# Nanobody edits against a BED-type domain-containing protein from *Dreissena polymorpha*

Target sequence: MKFLPVGYNTQDLEKQAKNKWRWQWLSECDSKGMKWTDWLKKIDVCGVAYCTFCGKTINYKSNGKKALKLHCEDGNHQKIANVVKTNSVSSILAI

Starting nanobody, numbered sequentially along the chain: QVQLVESGGGVVQAGGSLRLSCAASGSDSEIPLMAWYRQAPGNVRRLVAAIVILGGYTNYEDSVRGRFTISRDNAENTVSLQMNSLKPEDTAIYYCNVFYRRQGSSSILDSWGQGTQVTVSS

A model of the two together, with the target as the first chain:
């Protein structure tokens, strides 16, 4: 698995994907202000991205950006995002 | 289940340095995040530093920023906390914490070390 640098030309890699990778997706923020670029990476696999917070792939072939948004809002993702973004006492108690 | 082995605590004079280490071992699990927490007597356990293992994203408590560095060591699934310019206020029990995901699961679980004492004297 290899992380692609921002702006890499993915045209050949993604030619078989129903929903193609868009670098503009990295500009999104979740409802708590965490930027997608902080956890979301494009890898050298067609229709697949990687979440560095959860240590897992996200397949966006069928649902595109929606798959990334659903992953971002998932409780497991948010549990890790809360640790890496905040020093709050509530994060300690939730664990 | 992931098991943690902590080392590197001790007693040091103010202005000194210590390096804490935490090695994670266990069955087929992905470990996306490792962290250090600390707990002073009579206080709640608070985050000190966290590192996302792949990609290296880090977070620090404001009071330690610029003095402490969390890093992944060359050893697999091992992280260190380099603590420089130590102050008496840094005196606490330091706990290693990991978030992990078992192979085939979507659930994120956590595990804690036993803690290591850091004492900073004037």
């Amino acid at each position: 698995m290899k992380f692609l640098p921002v702006g890499y030309n993915t045209q050949d890699l993604e030619k078989q994907a129903k929903n193609k990778w868009r670098w503009q997706w990295l500009s999104e923020c979740d409802s708590k202000g965490m930027k997608w670029t902080d956890w979301l990476k494009k890898i050298d696999v067609c229709g697949v991205a990687y979440c560095t917070f959860c240590g897992k792939t996200i397949n966006y072939k069928s649902n595109g950006k929606k798959a990334l948004k659903l992953h971002c809002e998932d409780g497991n993702h948010q549990k890790i995002a809360n640790v890496v973004k905040t020093n709050s006492v509530s994060s300690i108690l939730a664990i | 289940q992931v098991q943690l082995v902590e080392s590197g605590g001790g007693v040091v004079q103010a202005g000194g340095s210590l390096r804490l280490s935490c090695a994670a071992s266990g069955s087929d699990s992905e470990i996306p995040l490792m962290a250090w927490y600390r707990q002073a007597p009579g206080n709640v356990r608070r985050l000190v530093a966290a590192i996302v293992i792949l990609g290296g994203y880090t977070n620090y408590e404001d009071s330690v920023r610029g003095r402490f560095t969390i890093s992944r060591d060359n050893a697999e699934n091992t992280v260190s906390l380099q603590m420089n310019s130590l102050k008496p206020e840094d005196t606490a029990i330091y706990y290693c914490n990991v978030f992990y995901r078992r192979q085939g699961s979507s659930s994120i679980l956590d595990s804690w070390g036993q803690g290591t004492q850091v004492t900073v004297s004037s």

All structures and outcomes here are computed, so every statement about binding is a prediction from a modeled interface and not a measurement.

## R101->S

With R101->S, the binder is predicted to engage the target less well than the starting design does. In CDR3, R101 hydrogen-bonds to the backbone of target G55, whereas serine only grazes target K56. The short side chain probably cannot span the gap that arginine bridges, and the edit is dropped.

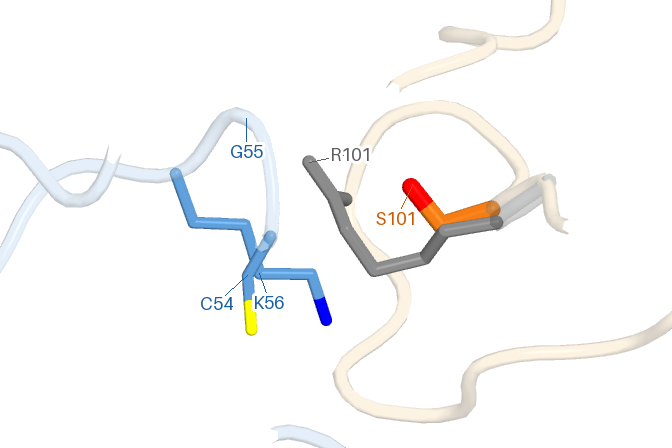
R101->S near target C54, G55 and K56, with the old side chain in gray, the new one in orange and target residues in blue. Each close-up shows one of several predicted models, with close polar atoms joined by dashes; the text goes by what most predictions agree on, which may be fewer bonds.

## D110->L

The D110->L mutant is predicted to be a looser binder than the best design so far and is set aside. Neither side chain at this CDR3 position holds a steady target contact, but binder I108 loses its backbone hydrogen bond to target K79. The aspartate may act indirectly, by supporting the shape of the loop.

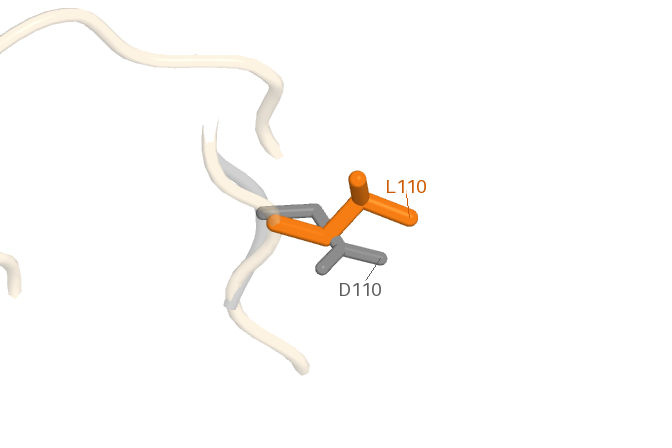
D110->L, with the old binder laid onto the new pose and no target residue close enough to draw.

## N59->V

The binder bearing N59->V underperforms the best design so far in the predictions. Valine keeps this CDR2 position against target V84 but gives up asparagine's hydrogen bonds to the backbone of target V83 and V84. Nonpolar contact apparently cannot replace an amide that pairs with exposed backbone, so N59 stays.

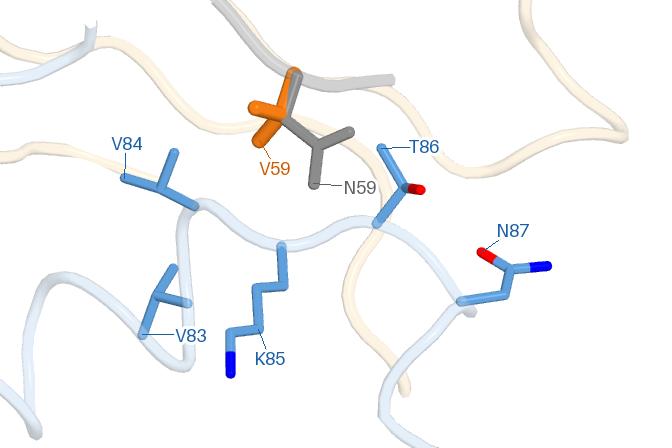
N59->V beside target V83, V84, K85, T86 and N87.

## P32->Y

Introducing P32->Y leaves the predicted grip about unchanged. Tyrosine, like proline, rests on target C54 from CDR1. Elsewhere, binder L54 replaces V52 against target T52, while binder N59 and R101 lose hydrogen bonds to the backbone of target V83 and G55, respectively. The ring seems to be accommodated without net benefit, and proline remains.

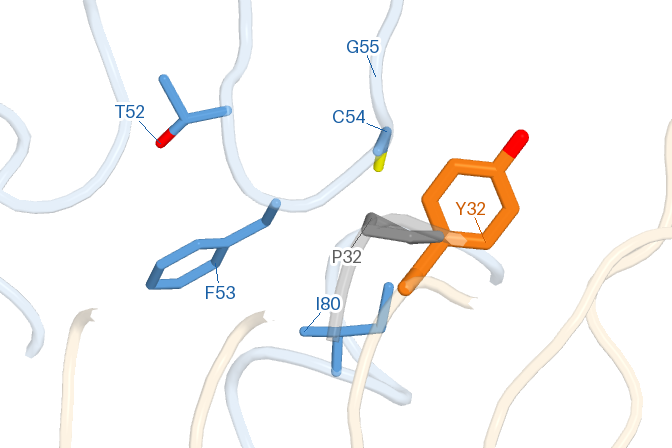
P32->Y among target T52, F53, C54, G55 and I80.

## V52->A and L54->I

After V52->A and L54->I, predicted binding deteriorates sharply, and both edits are discarded. In CDR2, V52 lies against target T52 and F53, and L54 against target F3 and Y50. Shrinking one side chain and moving the branch of the other may spoil this largely nonpolar fit. The mutant cannot be placed reliably on the target, however, and the two effects cannot be separated.

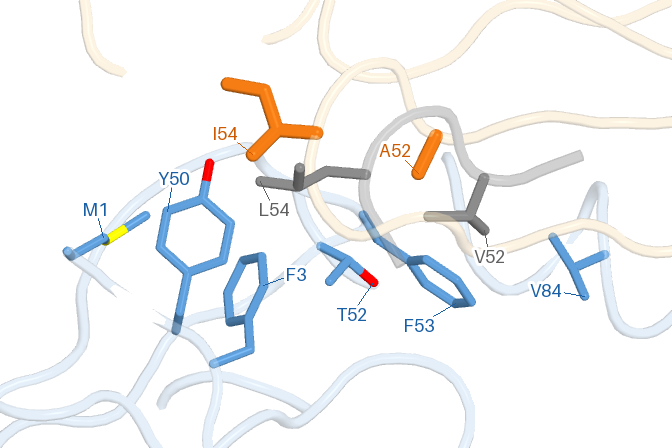
V52->A and L54->I with target M1, F3, Y50, T52, F53 and V84.

## D110->F

The computed effect of D110->F is strongly detrimental. Binder D110 has no lasting target contact to lose, and the mutant's placement is uncertain, so contacts offer no explanation. Both hydrophobic replacements fare worse than aspartate, which suggests that CDR3 benefits from a small or charged residue here. D110 is retained.

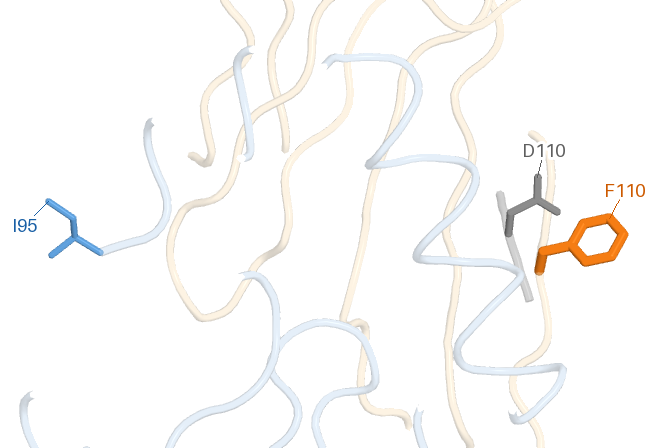
D110->F with target I95.

## Y57->F

If the binder takes on Y57->F, its engagement with the target is expected to be preserved. Both rings at this CDR2 position lie against target D38 and V84, so the hydroxyl appears dispensable. With nothing gained, the best design so far keeps tyrosine.

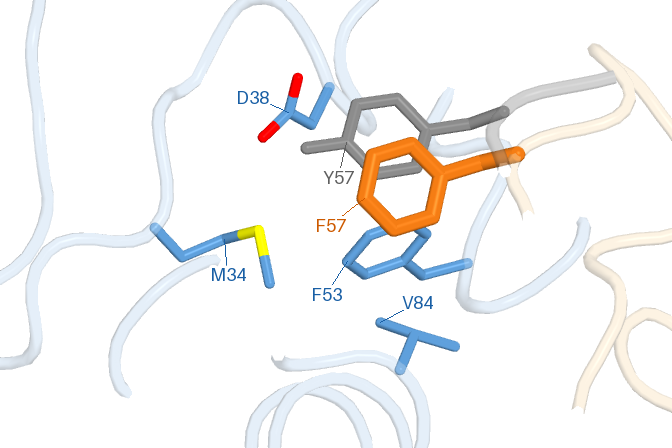
Y57->F beside target M34, D38, F53 and V84.

## Y57->D

The Y57->D mutant is predicted to be a far looser binder than the best design so far and is not kept. Aspartate loses the packing on target V84 and only brushes target D38. The probable cost is twofold: a nonpolar surface is removed, and a negative charge is placed near another.

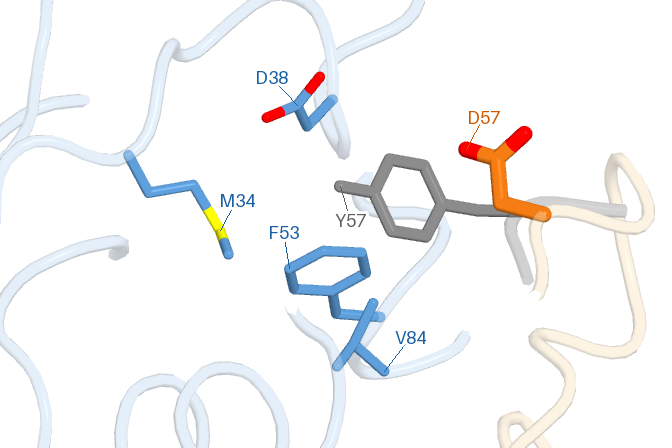
Y57->D beside target M34, D38, F53 and V84.

## G55->S and F99->Y

The binder bearing G55->S and F99->Y is predicted to outperform the best design so far, and both edits are carried forward. In CDR2, S55 settles against target T52, where glycine has no steady contact. In CDR3, Y99 keeps phenylalanine's packing on target I80 and V83, though not on K79 in this model. The added serine contact is a plausible source of the gain, but neither edit is tested alone.

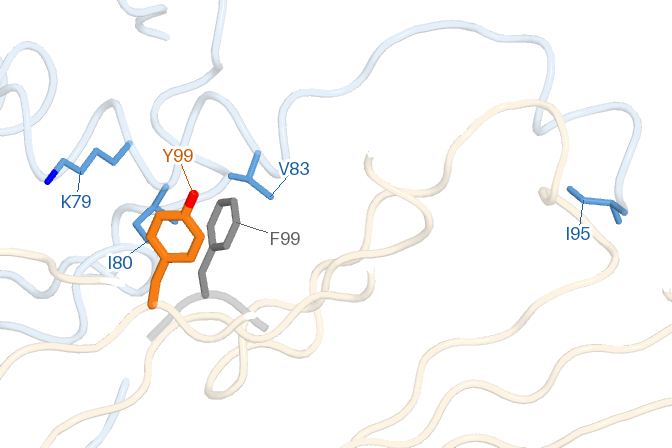
F99->Y with target K79, I80, V83 and I95.

## Y57->F and Y99->D

Adding Y57->F and Y99->D greatly loosens the predicted grip, and the pair is rejected. No dependable pose emerges to show the new contacts. Since Y57->F is neutral by itself in the starting design, suspicion falls on Y99->D, which replaces a ring covering the hydrophobic target residues I80 and V83 with a short, charged group.

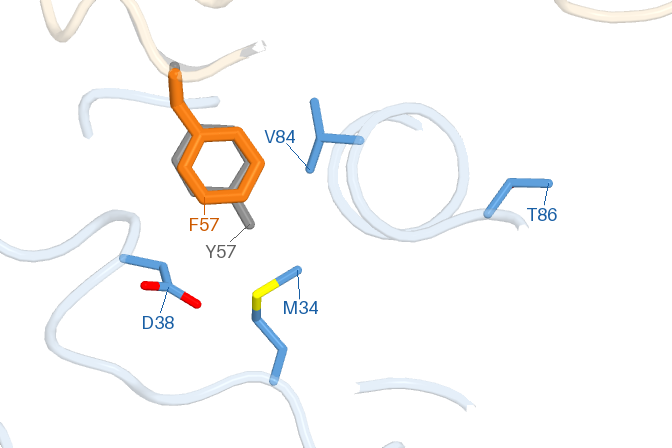
Y57->F with target M34, D38, V84 and T86.

## S107->D

Predicted binding after S107->D remains comparable. Serine and aspartate at this CDR3 position both merely skim target N76, so the added charge probably has little to interact with. Serine stays.

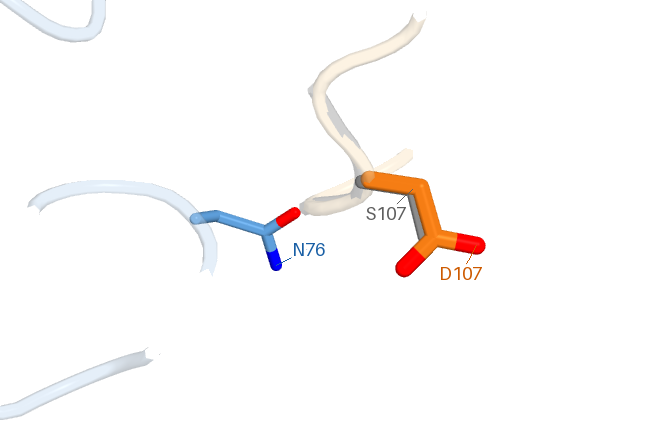
S107->D near target N76.

## I108->L

The modeled effect of I108->L is neutral, and the edit is not adopted. Leucine preserves this CDR3 position's packing on target N76, K79 and I80, but the backbone hydrogen bonds to N76 and K79 disappear. Binder P32 gains contact with target I80 and binder Y57 with target F53, while binder V52 leaves target T52. These gains and losses may roughly cancel.

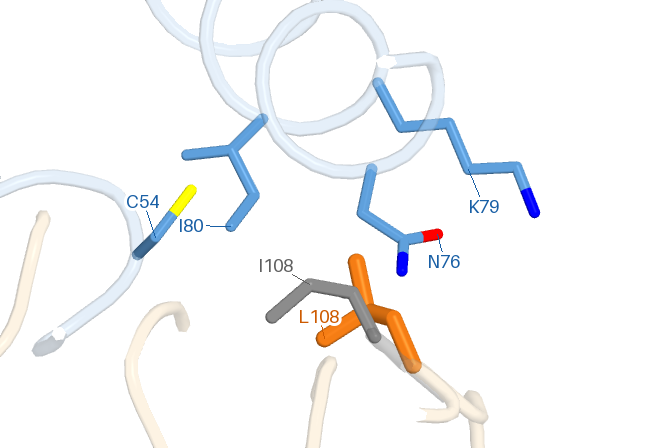
I108->L among target C54, N76, K79 and I80.

## P32->L

With P32->L, engagement with the target is expected to be enhanced, and this mutant becomes the best design so far. In CDR1, proline touches target F53 and C54, and leucine only C54. Binder N59 switches its hydrogen bond from the backbone of target V83 to that of V84, and binder V52 loses target T52. These contacts do not account for the gain, although a flexible aliphatic side chain may fit against the cysteine better than proline or tyrosine.

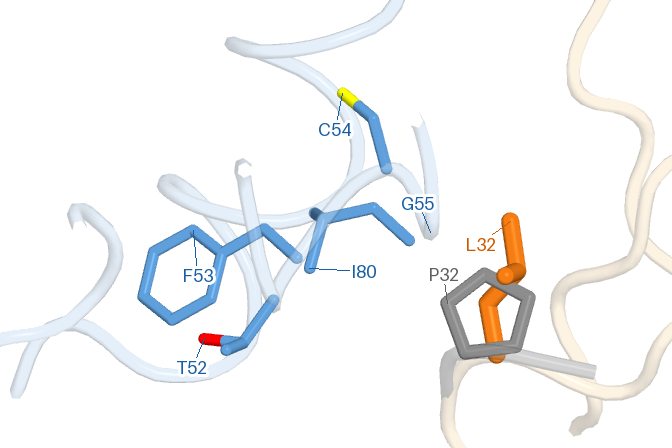
P32->L among target T52, F53, C54, G55 and I80.

## S107->D with L32 in place

The S107->D mutant of the updated binder is predicted to be on par with the best design so far. Either side chain again makes only glancing contact with target N76, which supports the view that this position is peripheral. S107 is kept.

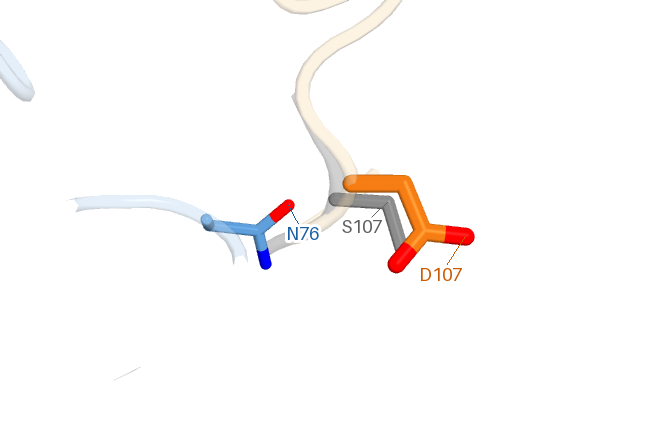
S107->D next to target N76.

## A35->L and S106->K

The binder bearing A35->L and S106->K is predicted to fall short of the best design so far, and neither edit is kept. In CDR1, L35 presses on target V83, which alanine hardly reaches. In CDR3, K106 retains serine's backbone hydrogen bond to target N76.

Elsewhere, binder L47 gains contact with target T86, and binder V52 replaces L54 against target T52. Binder Y57 loses a hydrogen bond to target D38, and binder N59 no longer lies against target V84. The larger leucine may nudge the binder out of position, or the lysine may be unwelcome near target K56, but the mutant cannot distinguish these possibilities.

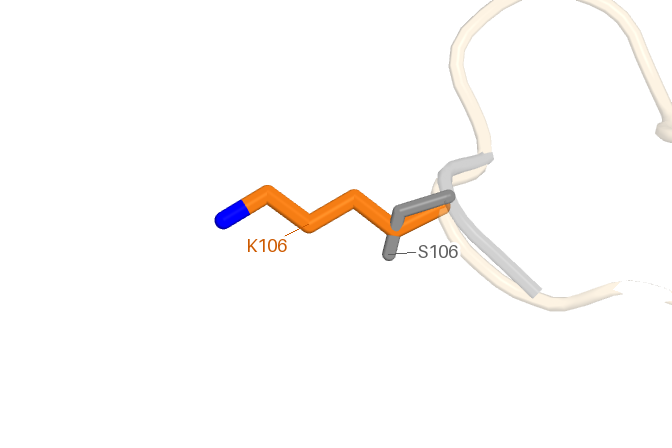
S106->K, with the old binder laid onto the new pose and no target residue near enough to draw.

## S106->D

Introducing S106->D leaves the predicted grip much as it is. Aspartate keeps the backbone hydrogen bond to target N76 and adds a salt bridge with target K56. Surface charge pairs often do little more than repay the cost of shedding water, which may be the case here. Serine remains.

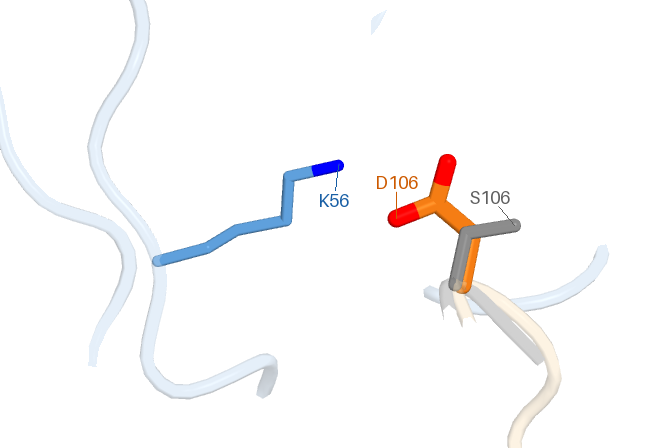
S106->D with target K56.

## Y57->L

Predicted binding improves after Y57->L, and the edit joins the best design so far. Leucine gives up tyrosine's hydrogen bond to target D38 but still packs against D38 and V84, and it also reaches target F53. Binder N59 regains its hydrogen bond to the backbone of target V83. Taken with the phenylalanine and aspartate mutants, this suggests that the site rewards nonpolar bulk and that a branched chain fits better than a flat ring.

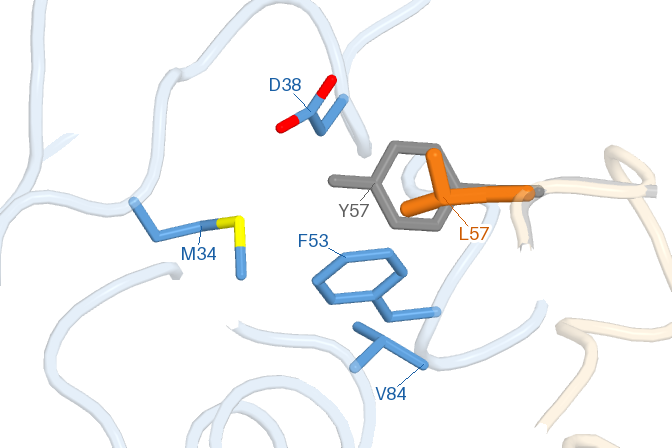
Y57->L beside target M34, D38, F53 and V84.

## L32->W

The predicted effect of L32->W is severely detrimental, so leucine stays. Tryptophan lies on target G55 instead of C54. Binder I108 also loses its contact with target C54 and its backbone hydrogen bonds to target N76 and K79. Although tyrosine is tolerated at position 32, the larger indole probably does not fit and disturbs the seating of CDR3.

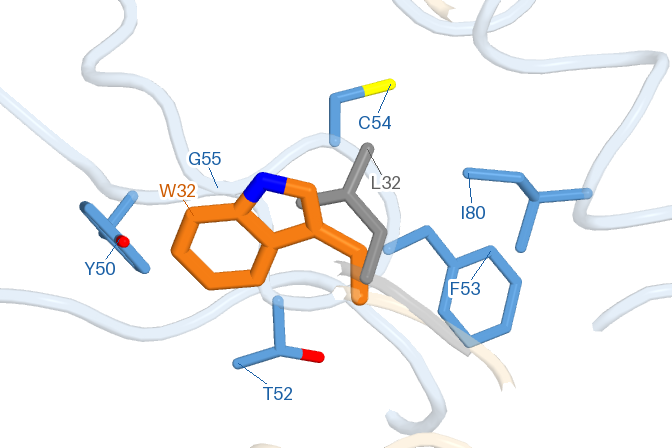
L32->W among target Y50, T52, F53, C54, G55 and I80.

## The final design

The best design overall carries P32->L, G55->S, Y57->L and F99->Y. Its interface is modeled with confidence, and it is predicted to bind far better than the starting nanobody.

Final sequence: QVQLVESGGGVVQAGGSLRLSCAASGSDSEILLMAWYRQAPGNVRRLVAAIVILSGLTNYEDSVRGRFTISRDNAENTVSLQMNSLKPEDTAIYYCNVYYRRQGSSSILDSWGQGTQVTVSS

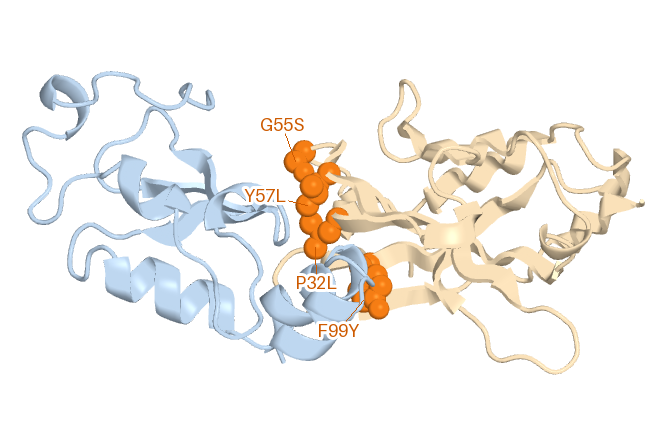
The whole final complex, with the target in pale blue, the binder in pale orange and side chains that differ from the start as orange spheres.

## What the target wants from a binder

The predictions favor nonpolar coverage of two neighboring target surfaces. On the helical surface from K79 to V84, binder L33, an aromatic residue at 99 and isoleucine or leucine at 108 supply the packing. On the strand and loop from Y50 to C54, it comes from binder L32, V52, L54 and S55. Binder L57 links the two by touching target F53 and V84. Leucine is the best residue tried at both 32 and 57, while S55 and Y99 are supported only as a pair.

The models also favor polar groups that reach the target's backbone: binder N59 near target V83 to K85, and binder R101 at target C54 and G55. The binder's own backbone at 106 and 108 adds hydrogen bonds to target N76 and K79. Aspartate at binder position 106 or 107 is tolerated but brings no predicted gain.

The predictions argue against tryptophan at binder position 32, aspartate at 57 and probably at 99, and the loss of the hydrogen-bonding side chains at 59 and 101. They also disfavor V52->A paired with L54->I, A35->L paired with S106->K, and hydrophobic replacements for D110, even though that residue makes no steady contact with the target.